Student: Which surface of the target, a DUF4260 family protein from Streptomyces, does this minibinder cover?

The target sequence: MRRRTAWTYRTPWGRTLSATAGLAALYAGVRLGGPRDRLLWTCAVLPDVALLYGAASAPTFDPLPRYAVRPYNVLHSPGVPLVLLGAARAVRSRRPAVAACGWLAHIAVDRAWGYGPRAADGSRL

The starting binder: SEEDEELLEAYEINLGGLNALIEGDEEDFAEFEAESDPDDPDYEEARAIFEEDLTNLRAARALLEAEIEEIEAAL

The predicted pose of the binder on its target:
Amino acid sequence: MRRRTAWTYRTPWGRTLSATAGLAALYAGVRLGGPRDRLLWTCAVLPDVALLYGAASAPTFDPLPRYAVRPYNVLHSPGVPLVLLGAARAVRSRRPAVAACGWLAHIAVDRAWGYGPRAADGSRL
Amino acid sequence: SEEDEELLEAYEINLGGLNALIEGDEEDFAEFEAESDPDDPDYEEARAIFEEDLTNLRAARALLEAEIEEIEAAL
């Protein structure tokens, strides 16, 4: 089968670089909010709410039900935490930046484990 | 401002991480192209997803670079 579920999408080098990016985001978040900051760690797990949404009608995340694909891909898009990071300066608060660091770290760690955007039918690449 | 200086540090660290993510995606895309059969009926969708992801990461980098530039201009 040539479907991507049997094929690991991220090279060993790509996974290493993704892990490095995740550590960088976590380090920045810890520098801003401290290692026990609840917002940091909440946002580090928050994007997987889309998986729970998919699980409401199916016992598996591979393939993800079609209705959950877009929420999943949006929550795992780096643009979302980067908008949040920019909002920190606009509102003169570090809190959105702490959230963004956790969120971005989640995306990077997912990619270090070989998880990326989902195809329209819910399958992994 | 002191708030800008704290944010600048975090922005610069995350730019380094984002550059790493982009390099990783570039390597993954190169391997996808080397290993994939262009006649596979799923090829075009997979390619489009890889290209869109890389485009989104590069756009995110441009936004972060713009934020860093604005802070540095304000210091």

Tutor: Its two helices cover a largely nonpolar, helical surface bordered by arginines and loops. Every structure and binding effect here comes from computational prediction, not measurement.

Student: The first step makes two binder replacements, F32A and I49V. Phe32 has no steady partner, while Ile49 rests on target Pro117 and Leu125. Tell me if they compromise binding.

Tutor: No, predicted binding is intact. Val49 keeps both partners, and binder Ala32, Phe29 and Ser36 meet target Trp7. Only improvements carry forward, so the start remains the reference, our best design so far.

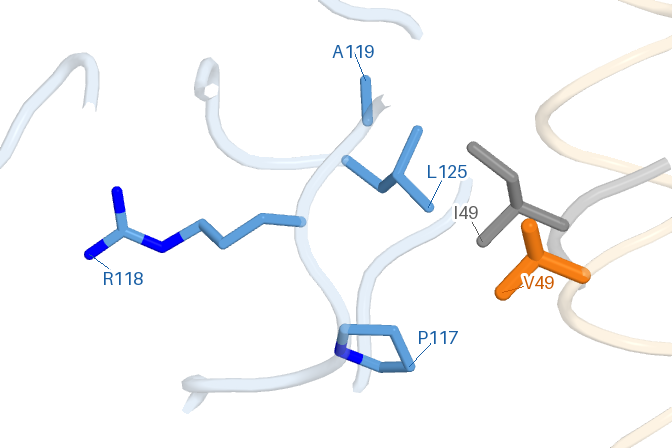
I49V beside target Pro117, Arg118, Ala119 and Leu125, with the old side chain gray, the new orange and target residues blue. Each close-up shows one of several predicted models, with close polar atoms joined by dashes; a bond that most other predictions lack is treated as absent in the text.

Student: Asp40, in the binder's loop, grazes target Arg2. Is binding lower or higher after D40N?

Tutor: Neither; the prediction is essentially the same. Asn40 has no lasting contact, so that charge seems dispensable.

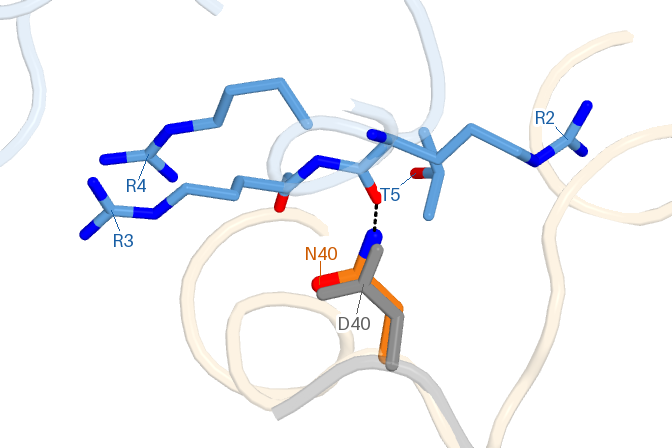
D40N near target Arg2, Arg3, Arg4 and Thr5.

Student: Binder Glu5 has no steady partner, and Glu31 touches target Thr11. Does E5A with E31A weaken binding?

Tutor: No, modelled binding looks unaffected. Ala31 only brushes Thr11, and binder Asp42 loses its salt bridge to target Arg4, suggesting neither contact is essential.

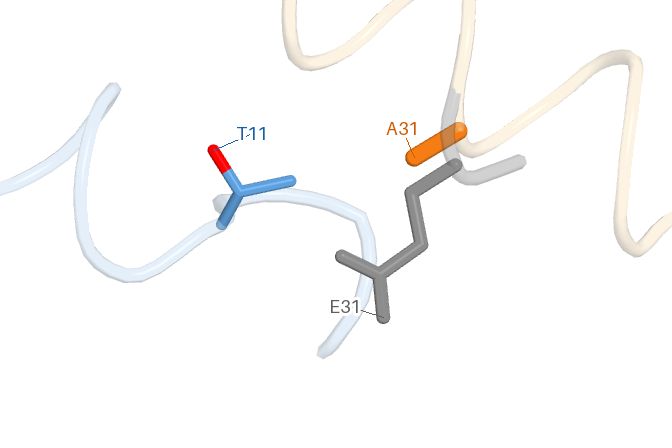
E31A beside target Thr11.

Student: Ile71, late in the binder's second helix, leans on target Arg89. Tell me if I71L compromises binding.

Tutor: It doesn't; it strengthens predicted binding and becomes the reference. Leu71 still meets Arg89, which gains packing from binder Tyr11 and Glu70 and a salt bridge from Glu67, though it loses its bridge to Asp4. Leucine's different branching may let these neighbors settle better around the arginine.

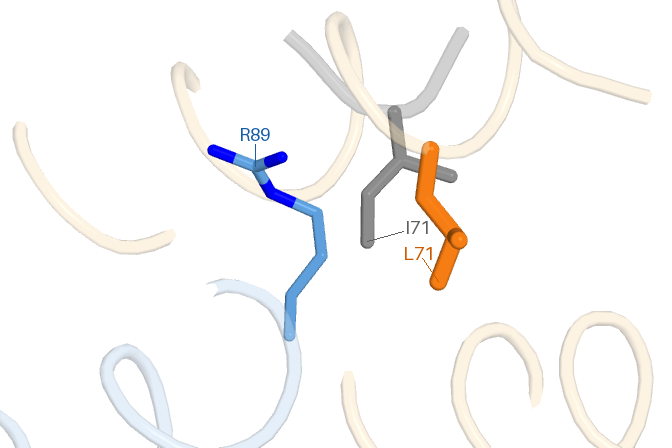
I71L beside target Arg89.

Student: Binder Ala62, in the same helix, has no steady target contact. Is binding lower or higher after A62G?

Tutor: Neither, by the prediction. Gly62 also lacks a partner, and the helix apparently tolerates its flexibility.

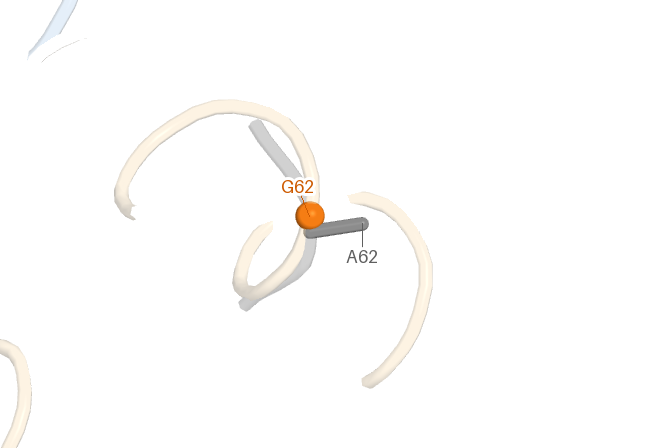
A62G, with no target residue close enough to draw.

Student: Binder Glu45 touches target Ala119 and hydrogen-bonds to the backbone of Ala120. Does E45D weaken binding?

Tutor: No, computed binding looks unaffected. The shorter aspartate loses both contacts, so they probably contribute little.

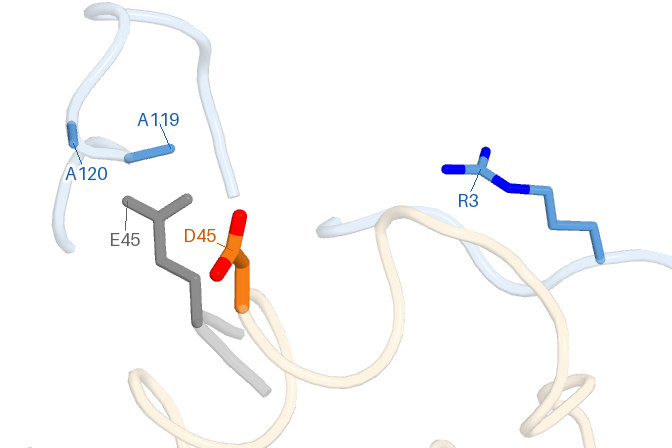
E45D near target Arg3, Ala119 and Ala120.

Student: In the binder's first helix, Asn14 lies against target Leu85, and Gly17 skims target Ala21 and Ala24. Tell me if N14I with G17I compromises binding.

Tutor: Yes, predicted binding is severely compromised. Ile14 meets target Cys101, and Ile17 presses on target Ala21, Ala24 and Ala25, while binder Leu7 loses target Ala88 and Arg89. The added bulk may wedge closely fitting helices apart, but neither replacement can be blamed alone.

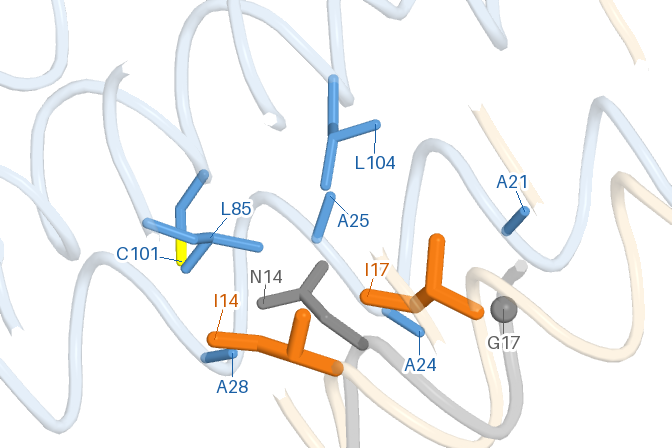
N14I and G17I among target Ala21, Ala24, Ala25, Leu85 and Cys101.

Student: Back to binder Ile49, on target Pro117 and Leu125. Is binding lower or higher after I49L?

Tutor: Neither; it is predicted to stay about level. Leu49 retains only Leu125, so this site seems to accept several aliphatic shapes.

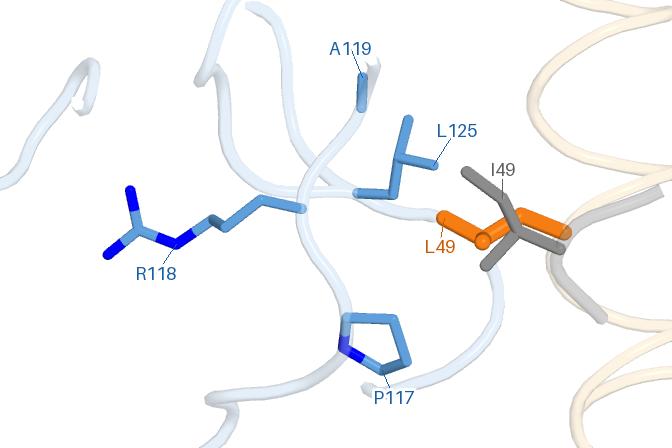
I49L beside target Pro117, Arg118, Ala119 and Leu125.

Student: Binder Gly24 grazes target Gly14 and Leu17, while binder Ala46 grazes target Met1 and Leu125. Does G24A with A46T weaken binding?

Tutor: No, it strengthens predicted binding, and both join I71L in the reference. Ala24 nestles against Gly14 and Leu17. Thr46 hydrogen-bonds to target Arg4, which also gains salt bridges from binder Asp42 and Glu45. A methyl filling a gap and a hydroxyl securing the arginine could each help; this step doesn't separate them.

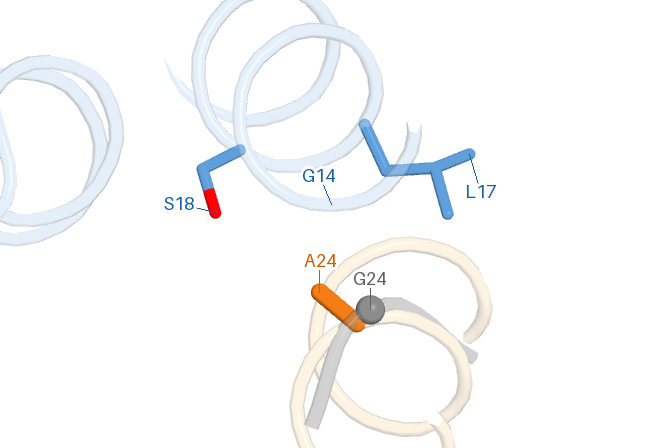
G24A beside target Gly14, Leu17 and Ser18.

Student: Binder Ala20 also sits against target Leu17. Tell me if A20V compromises binding.

Tutor: Yes, modelled binding falls sharply. Val20 still touches Leu17, but binder Glu23 loses its hydrogen bond to target Trp13. There is probably too little room for a branched side chain.

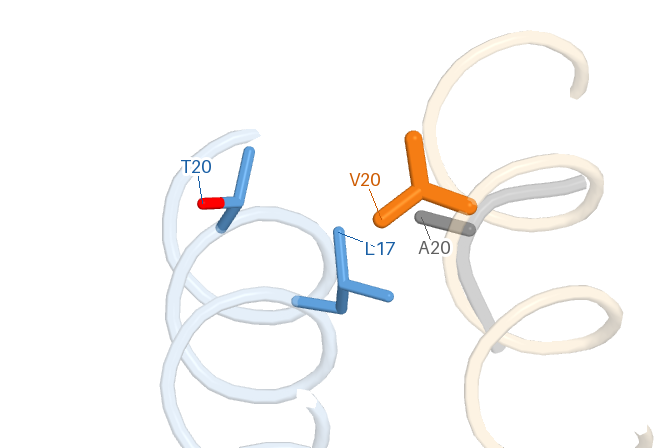
A20V beside target Leu17 and Thr20.

Student: Binder Ala24 now contacts target Gly14 and Leu17, and binder Glu31 contacts target Thr11. Is binding lower or higher after A24I with E31L?

Tutor: Much lower, in the prediction. Ile24 adds target Tyr9 and Ser18, and Leu31 moves to target Arg10. However, binder Ala20, Leu21 and Glu23 lose contacts with target Leu17, Ala21 and Trp13, respectively. Crowding by isoleucine is plausible, especially as position 31 tolerated alanine, but its effect isn't isolated.

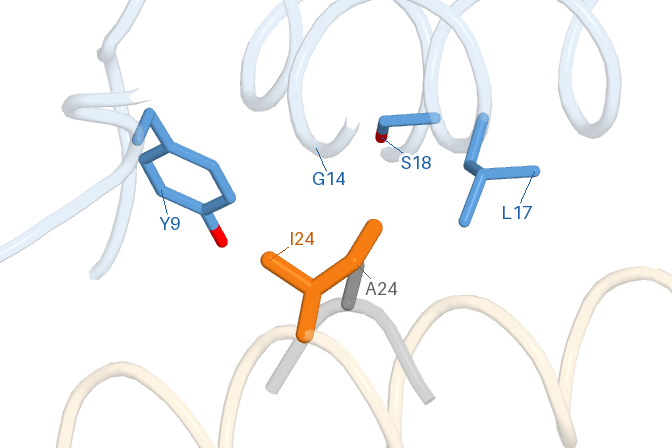
A24I among target Tyr9, Gly14, Leu17 and Ser18.

Student: Binder Leu18 lies against target Leu82. Does L18V weaken binding?

Tutor: No, predicted binding looks unaffected. Valine still reaches Leu82, and a smaller nonpolar group apparently suffices.

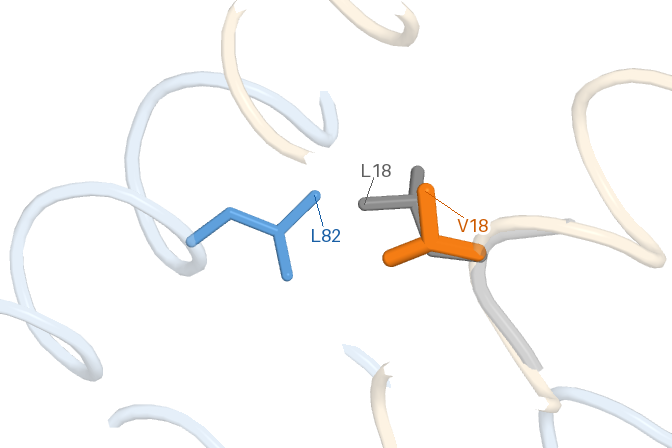
L18V beside target Leu82.

Student: Binder Leu7 rests on target Ala88 and Arg89, while binder Asn56 has no steady partner. Tell me if L7Y with N56P compromises binding.

Tutor: Yes, the computed loss is large. Tyr7 keeps those partners, adds target Arg94 and hydrogen-bonds to the backbone of Ser93. Pro56 just brushes target Gly79, and binder Tyr11 loses its hydrogen bond to Arg89's backbone. Proline, lacking a backbone NH, may disrupt the second helix, though tyrosine's bulk could also matter.

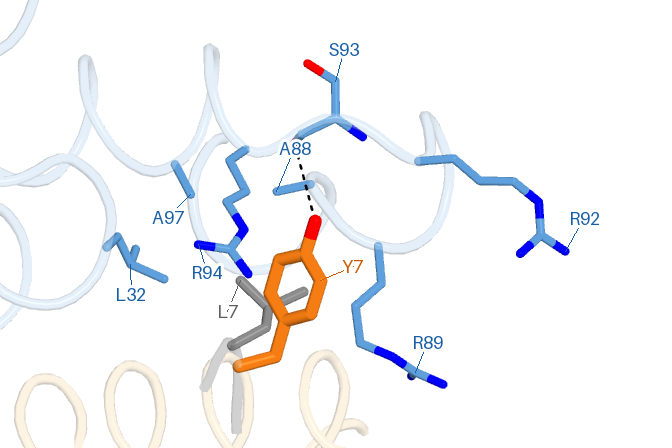
L7Y among target Ala88, Arg89, Ser93 and Arg94.

Student: Binder Ile13 contacts target Ala24, Tyr27 and Ala28. Binder Glu67 touches target Gly86 and pairs with Arg89. Is binding lower or higher after I13K with E67N?

Tutor: Far lower, as modelled, and the binder shifts position. Lys13 keeps only Tyr27, while Asn67 loses the salt bridge and scarcely reaches Gly86. Putting charge on a nonpolar patch and removing a charge pair could both cost.

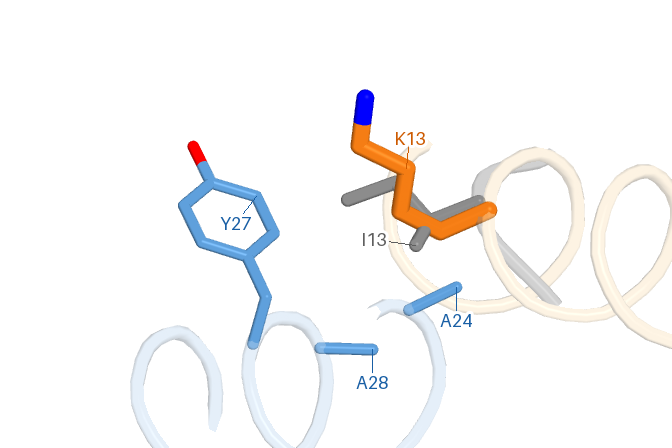
I13K beside target Ala24, Tyr27 and Ala28.

Student: Take binder Leu7 again, on target Ala88 and Arg89. Does L7N alone weaken binding?

Tutor: Yes, it is predicted to. Asn7 merely grazes target Arg94, and binder Tyr11 loses its hydrogen bonds to the target backbone at Gly86 and Arg89. Leucine's nonpolar bulk probably holds this stretch of helix in place.

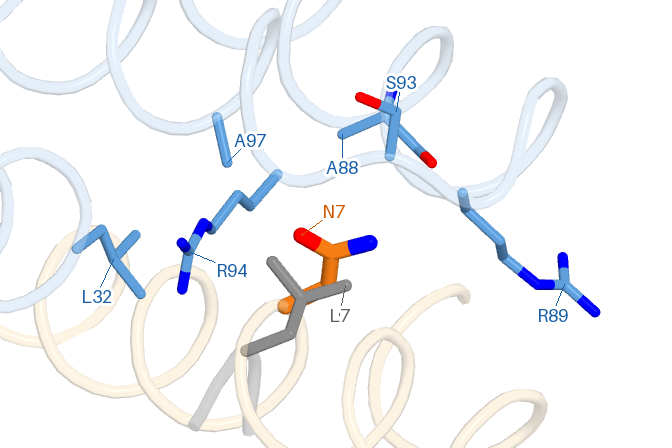
L7N among target Ala88, Arg89, Ser93 and Arg94.

Student: Binder Glu3 forms a salt bridge with target Arg94, and binder Glu31 touches target Thr11. Tell me if E3D with E31Q compromises binding.

Tutor: No, expected binding is intact. Asp3 keeps the bridge, and Gln31 touches target Arg10 and Thr11, so these edge positions seem permissive. Binder Thr46 loses its hydrogen bond to target Arg4 without evident cost.

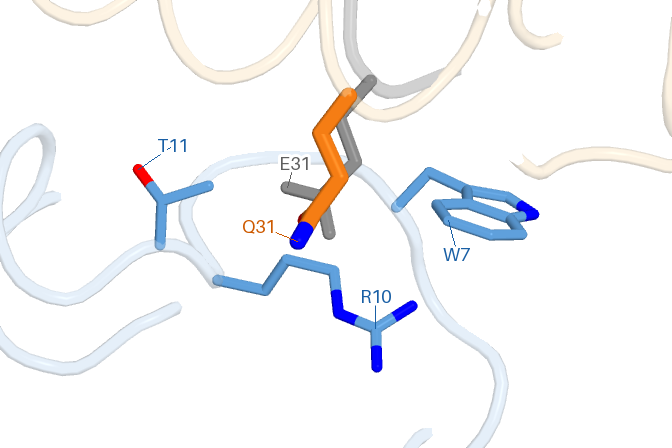
E31Q near target Trp7, Arg10 and Thr11.

Student: Binder Asp25 forms a salt bridge with target Arg111. Is binding lower or higher after D25I?

Tutor: Lower, the prediction says. Ile25 trades the bridge for contact with target Tyr9, which apparently cannot make up for the charge pair.

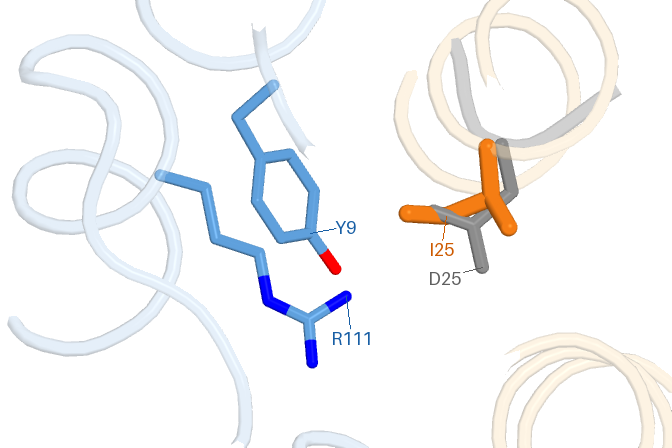
D25I near target Tyr9 and Arg111.

Student: Which design comes out best overall?

Tutor: The reference carrying G24A, A46T and I71L. It is predicted to bind better than the start, with a confidently modelled interface.

Its sequence: SEEDEELLEAYEINLGGLNALIEADEEDFAEFEAESDPDDPDYEETRAIFEEDLTNLRAARALLEAEIEELEAAL

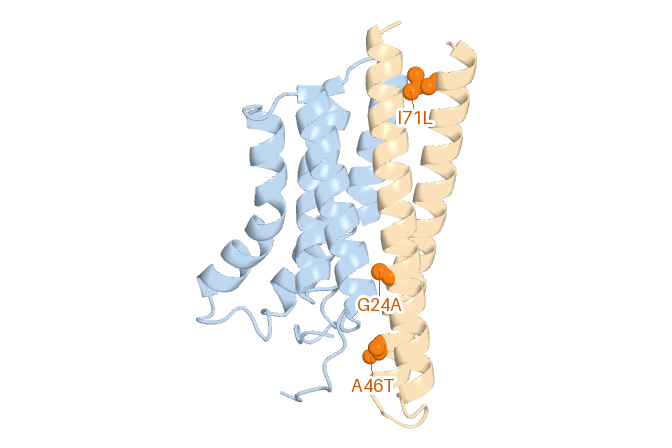
The final complex, with the target pale blue, the binder pale orange and the G24A, A46T and I71L side chains as orange spheres.

Student: So what does this target want from a binder?

Tutor: The predictions favor a close-fitting, nonpolar face on the first helix: Leu7 against target Ala88 and Arg89, Ile13 against target Ala24, Tyr27 and Ala28, and alanines at 20 and 24 against target Leu17. Around target Arg89, they favor leucine over isoleucine at binder position 71, accompanied by Tyr11 and Glu67. They also favor an acid at 25 for target Arg111, and possibly threonine at 46 near target Arg4, although that came only together with Ala24.

Binder positions 18 and 49 accept other aliphatic residues, and 31, 40 and 45 look forgiving. The predictions argue against valine at 20, asparagine at 7 and isoleucine at 25. Less certainly, because the replacements came in pairs, they discourage bulky branched residues at 14, 17 and 24, charge at 13, losing the acid at 67, and proline within the second helix.